Scientist: The target is the type I-E CRISPR-associated protein Cse2/CasB from bacteria, with this sequence: MQNSQPEVVEKTPESLASIIGRISGLIASEHFPNSDRAALKRMNPKKEPPLSFYRFAFRHLSQNWQTQRKAWQAVLNGMALMSPHIHRPDQPLGKVLAEERYSEARLERLLGAGDEIQRTLILRAVRFLAAKKQAVNWVDIAYLLLTHEPDKRENLHMNIARHYYQNLESKEQ

The starting minibinder is: SRQEIVREMAQRPMDDDLNDPAFAEIRKRLKESGFYEEMDEIIAEGIAGGESDEDILEDVLAAFAVDRDELEAELQ

In silico complex, binder last:
Amino acid sequence: MQNSQPEVVEKTPESLASIIGRISGLIASEHFPNSDRAALKRMNPKKEPPLSFYRFAFRHLSQNWQTQRKAWQAVLNGMALMSPHIHRPDQPLGKVLAEERYSEARLERLLGAGDEIQRTLILRAVRFLAAKKQAVNWVDIAYLLLTHEPDKRENLHMNIARHYYQNLESKEQ
Amino acid sequence: SRQEIVREMAQRPMDDDLNDPAFAEIRKRLKESGFYEEMDEIIAEGIAGGESDEDILEDVLAAFAVDRDELEAELQ
Repeated sequence: MQNSQPEVVEKTPESLASIIGRISGLIASEHFPNSDRAALKRMNPKKEPPLSFYRFAFRHLSQNWQTQRKAWQAVLNGMALMSPHIHRPDQPLGKVLAEERYSEARLERLLGAGDEIQRTLILRAVRFLAAKKQAVNWVDIAYLLLTHEPDKRENLHMNIARHYYQNLESKEQ
Repeated sequence: SRQEIVREMAQRPMDDDLNDPAFAEIRKRLKESGFYEEMDEIIAEGIAGGESDEDILEDVLAAFAVDRDELEAELQ
């Protein structure tokens, strides 16, 4: 007997890449309310999030966002900080960090940090990119914030490091 | 102290950036928004994490640039 999973045609859960592309476009849009963008920019991960966050999350995130609320707060906070130069799927995080000369020591610490510290360090890297007006593949950042399985995290870290070192010498001459 | 040294290293570029009279309101709003408290947190966390002074300074100045740009946009 074949295990027939219920066919939820047209209701397949939205992929992370699709969610990231959609919400980054919303936050970067000139039609996104400036007061909502400002509220997202000023979020403090150590405090209860503002109503603007809850309104956005209930409207636009997948229904299971609540189980990873702090990670999604960091995603929305970081995207707002980078607006309007947020998401570019063809610019891996490791590549952009190498091209902008983010130091190896900071990357090593970022990849080796535990949950709360890592969220802080990721948001500092986001501010680094925002200051340089460099959009980045936010799917990479979202995976760092949302993935807790050790083997999957090791693969994420390896891929970021691979892109970083492949691009670290782009101006070596 | 090391924290005082890094704070002092950051202060000059921020003062140079804000020395135009048009930025007097931005300077006031940075104080009111809590930026200088955030700066001190960045420095303290970087020191605790073993980061170099140069890396910590770059992180402070990135946070400054983001807040300054936001305040400039609000005042237009």

All structures and outcomes discussed here come from a structural model, so they are plausible predictions that no measurement has confirmed.

The first candidate is Asp67Thr, in the binder's fourth helix, where the aspartate has no lasting contact with the target. How does it compare with the starting design, our reference?

Colleague: It ranks far worse, and the model can no longer place the binder with confidence. No direct contact of Asp67 explains that. Threonine removes a negative charge and suits helices less well, so the cause may be indirect.

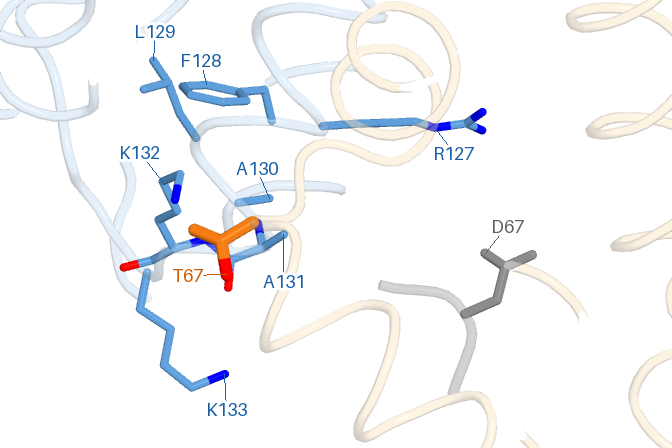
Asp67Thr overlaid on the reference pose near target residues Arg127 to Lys133, with the old side chain gray, the new one orange and the target's residues blue. Only one of the repeated predictions is pictured each time, with dashes for its possible hydrogen bonds; the text goes by what most predictions agree on, which may be fewer bonds.

Scientist: Glu51 sits in a binder loop and forms a salt bridge with the target's Arg109. What does Glu51Asp do?

Colleague: It is expected to hurt a great deal, and no reliable binding arrangement emerges. Aspartate keeps the charge but is one carbon shorter, so this position may need glutamate's reach.

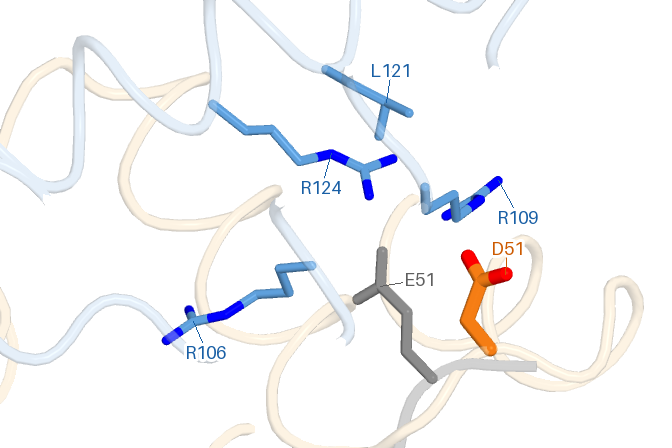
Glu51Asp overlaid on the reference pose, with the target's Arg106, Arg109, Leu121 and Arg124.

Scientist: In the binder's third helix, Ile42 rests against the target's Arg124. How about Ile42Leu?

Colleague: That comes out behind in the prediction. Leucine still meets Arg124, but the binder's Glu45 loses a backbone hydrogen bond to the target's Arg109, and its Asp55 loses a salt bridge to the target's Arg106. The different branching may shift how the binder sits.

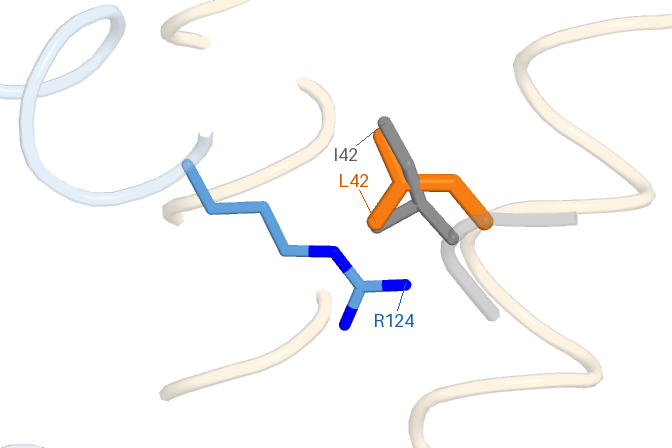
Ile42Leu beside the target's Arg124.

Scientist: And Asp17Asn, in the binder's first helix? The aspartate makes no consistent contact with the target.

Colleague: It ranks worse. Asparagine makes none either, so the contacts offer no explanation. Losing a negative charge might matter against such a basic target surface, but that is a guess.

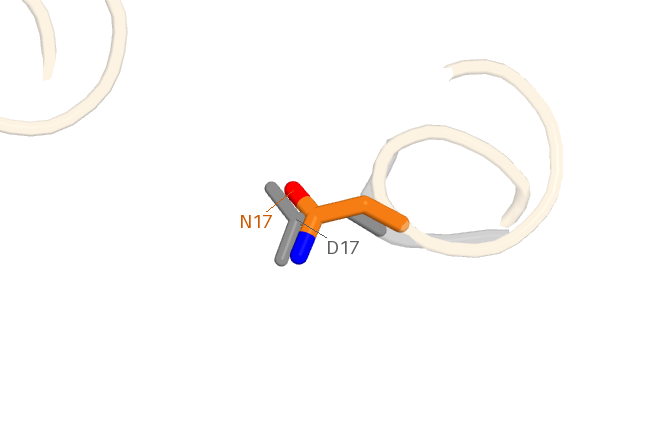
Asp17Asn, with no target residue close enough to draw.

Scientist: Gly46, in the binder's third helix, just grazes the target's Arg109 and Arg124. What happens with Gly46Asn?

Colleague: The candidate falls far behind, with the binder's placement left uncertain. Glycine's lack of a side chain probably lets the helix approach those arginines, and asparagine may crowd them.

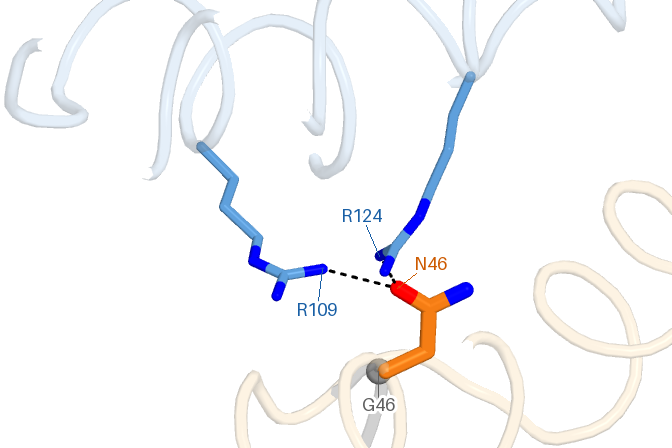
Gly46Asn with the target's Arg109 and Arg124.

Scientist: Next is Phe64Tyr, in the binder's fourth helix. The phenylalanine has no regular contact with the target.

Colleague: This is expected to enhance affinity greatly, and it becomes the reference. Tyrosine doesn't engage the target either, so the contacts don't account for the gain. Its added hydroxyl may help settle the binder's own fold.

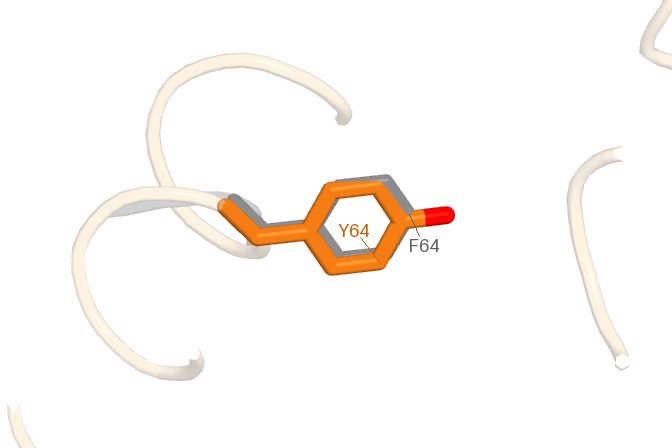
Phe64Tyr, with no target residue near enough to show.

Scientist: With Tyr64 in place, what about Glu38Leu? That glutamate, in the binder's third helix, forms a salt bridge with the target's Arg127.

Colleague: It ranks better, so the reference now carries both Leu38 and Tyr64. Leucine lies against Arg127, whose long hydrocarbon stem can accommodate a nonpolar partner. The binder's Val66 loses touch with that arginine, but its Glu51 and Asp59 gain salt bridges to the target's Arg124, and Asp59 also nestles against it. These additions plausibly outweigh the lost charge pair.

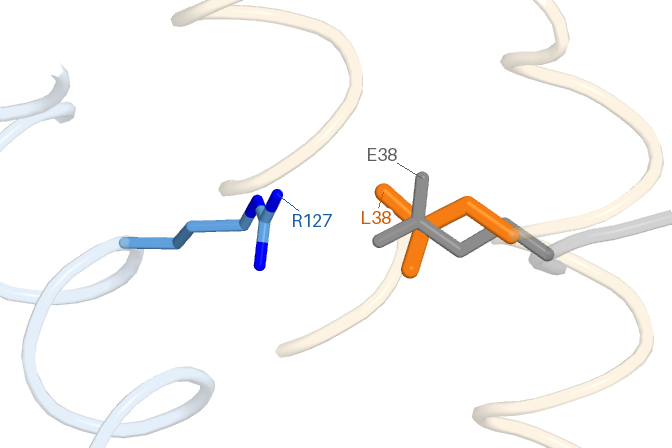
Glu38Leu beside the target's Arg127.

Scientist: Back in the binder's first helix, Met14 has no sustained contact with the target. Does Met14Ile change anything?

Colleague: The prediction is about level, so the reference keeps methionine. Isoleucine also stays off the interface, and either hydrophobic side chain seems acceptable there.

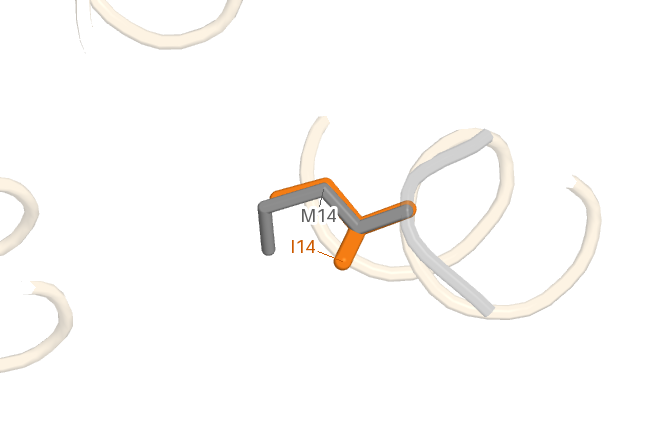
Met14Ile, with no target residue within drawing range.

Scientist: Glu70, in the binder's fourth helix, lies against the target's Lys41 and forms a salt bridge with it. What comes of Glu70Ala?

Colleague: It ranks about the same and isn't adopted. Alanine only brushes Lys41, while the binder's Val66 regains contact with the target's Arg127. Either that compensates, or this salt bridge contributes little, as is common for exposed charge pairs.

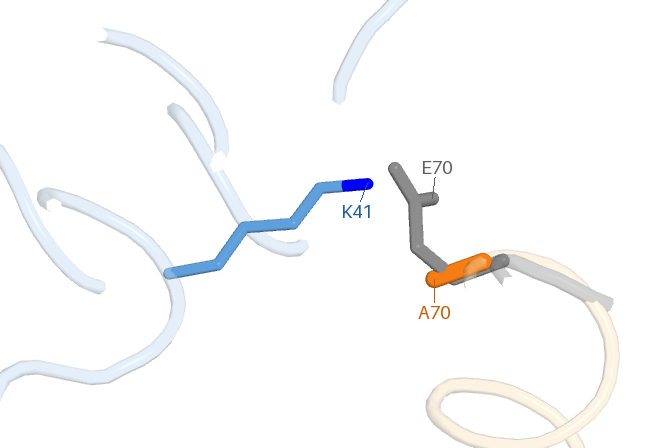
Glu70Ala beside the target's Lys41.

Scientist: In the same helix, Ala65 makes glancing contact with the target's Ala131. How does Ala65Met fare?

Colleague: It is expected neither to help nor to hurt appreciably, so alanine stays. Methionine makes fuller contact with Ala131, but covering so small a side chain may barely repay the cost of restraining a flexible one.

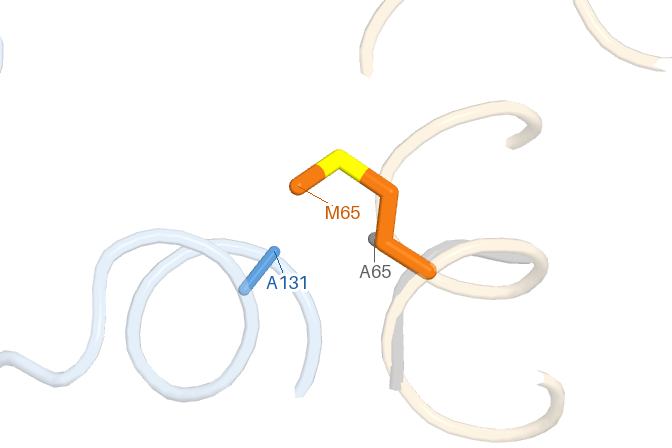
Ala65Met beside the target's Ala131.

Scientist: Asp55, also in the fourth helix, hydrogen bonds to the target's Ser103 and sits against its Arg106, forming a salt bridge. What about Asp55Val?

Colleague: That is expected to reduce affinity sharply. Valine still touches Arg106 but can form neither polar interaction. The binder's Leu38 also loses its packing with the target's Arg127, and Ile42 and Asp59 lose theirs with the target's Arg124. The carboxylate appears to anchor the wider interface.

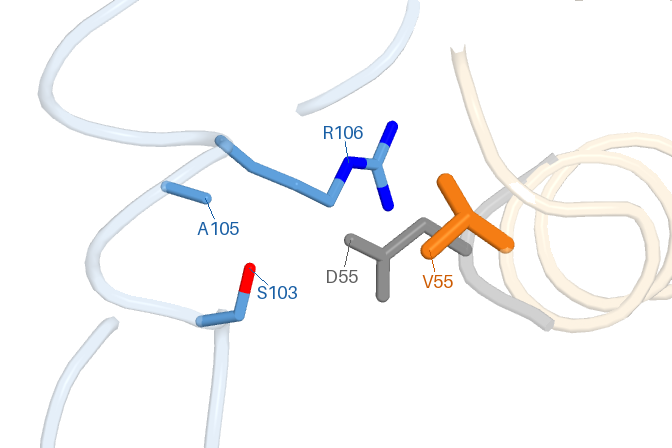
Asp55Val with the target's Ser103, Ala105 and Arg106.

Scientist: One turn along, the binder's Glu58 forms a salt bridge with the target's Arg106 and leans on its Phe128. And Glu58Met?

Colleague: It comes out far behind in the prediction. Methionine hardly reaches Phe128 and cannot pair with Arg106, and the binder's Asp55 loses its own salt bridge to that arginine. The acid at 58 probably helps hold Arg106 in position for its neighbour.

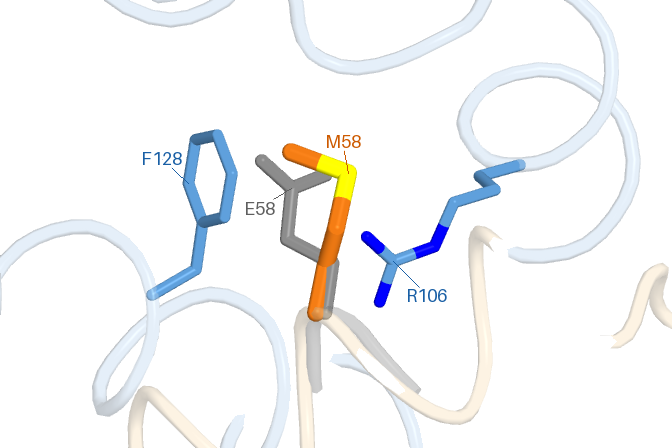
Glu58Met with the target's Arg106 and Phe128.

Scientist: Now Ile42Leu is applied to the reference containing Leu38 and Tyr64. The isoleucine still rests against the target's Arg124. How does it go in this setting?

Colleague: Here it ranks far worse. Leucine keeps the Arg124 contact, and the binder's Glu51 gains a salt bridge to the target's Arg106, but Asp55 loses its salt bridge to Arg106 and its hydrogen bond to the target's Ser103. Asp55 suffers in both backgrounds, which suggests that isoleucine's shape keeps that part of the binder aligned.

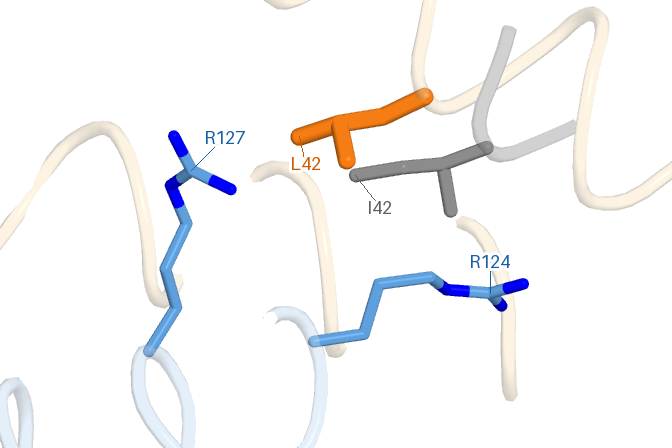
Ile42Leu with the target's Arg124 and Arg127.

Scientist: Ala62, in the binder's fourth helix, lightly touches the target's Arg127, Phe128 and Ala131. What does Ala62Arg do?

Colleague: It is expected to hurt badly, and the model finds no dependable way to seat the binder. Arginine probably brings too much bulk to a close approach, along with a positive charge beside the target's own arginines.

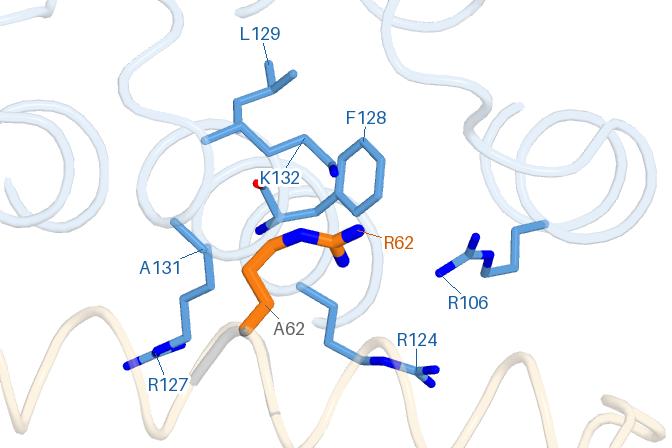
Ala62Arg overlaid on the reference pose, with target residues including Arg127, Phe128 and Ala131.

Scientist: And Ser33Asn, in the binder's second helix? The serine has no persistent contact with the target.

Colleague: The ranking is essentially unchanged, and serine is kept. Asparagine picks up no lasting contact, so the position seems to tolerate either small polar residue.

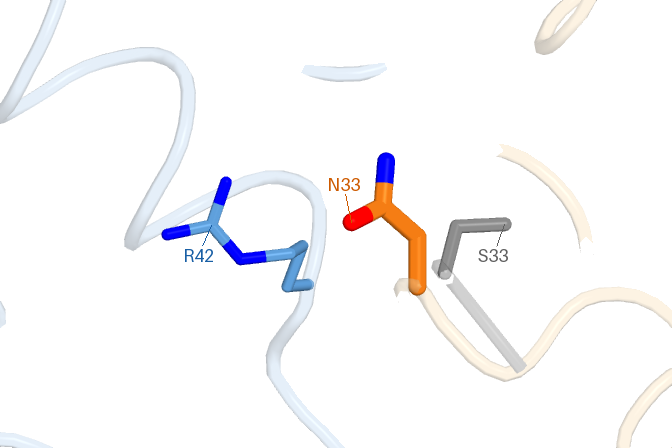
Ser33Asn with the target's Arg42.

Scientist: What about Glu58Asp? The binder's glutamate, as before, pairs with the target's Arg106 and lies against its Phe128.

Colleague: It comes out about even in the prediction, so glutamate remains. Aspartate keeps the salt bridge and sits against both Arg106 and Phe128. The binder's Ala62 also settles against Phe128, and its Val66 against the target's Arg127. Taken with the methionine result, this suggests that charge matters more than length at 58.

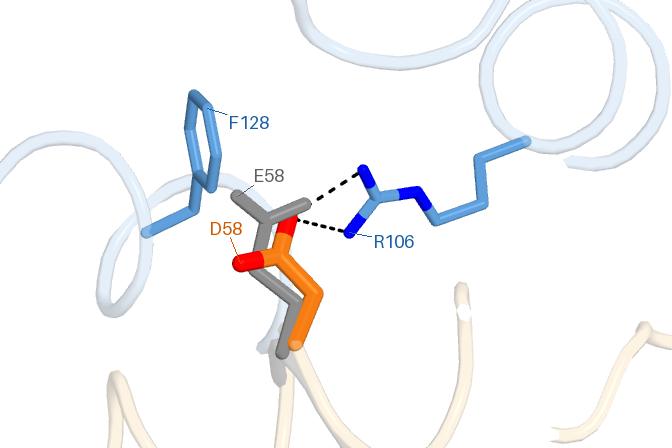
Glu58Asp with the target's Arg106 and Phe128.

Scientist: Which design is best overall, then?

Colleague: The one with Phe64Tyr and Glu38Leu. It ranks far better than the start, and its interface is predicted with confidence. Its sequence is: SRQEIVREMAQRPMDDDLNDPAFAEIRKRLKESGFYELMDEIIAEGIAGGESDEDILEDVLAAYAVDRDELEAELQ

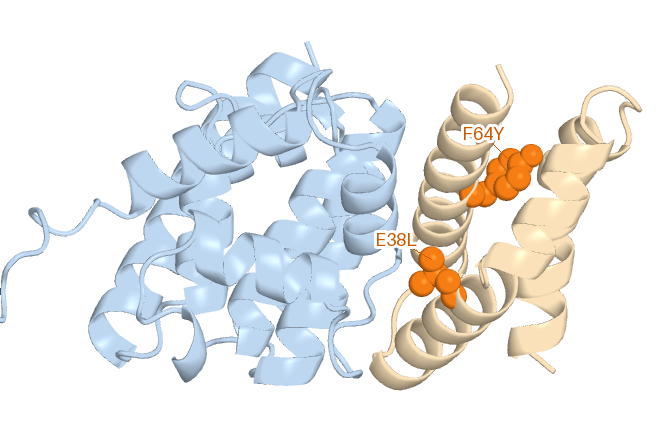
The final complex, with the target pale blue, the binder pale orange and the side chains that differ from the start as orange spheres.

Scientist: What does this target want from a binder?

Colleague: The predictions favor acidic side chains on the binder's third and fourth helices and the loop between them, facing the target's arginines. Asp55, Glu58 and Asp59 gather around the target's Arg106, with Asp55 also bonding to its Ser103. Position 58 accepts either acid, whereas 51 favors glutamate. Glu45 and Glu51 pair with the target's Arg109, and Glu51 and Asp59 with its Arg124. Further out, the binder's Glu41, Asp69 and Glu70 meet the target's Lys46, Lys133 and Lys41 respectively, though Glu70 appears dispensable.

Among nonpolar contacts, the model favors Leu38 against the target's Arg127 and Ile42 against its Arg124, while the binder's Val66 covers the target's Ala130 and Ala131. It also prefers Tyr64, Asp17 and Asp67 in the binder, for reasons the contacts don't reveal. The predictions argue against replacing the acids at 55 and 58 with hydrophobic residues, shortening Glu51, putting leucine at 42, or crowding the close approaches at Gly46 and Ala62 with larger side chains, such as asparagine at 46 or arginine at 62.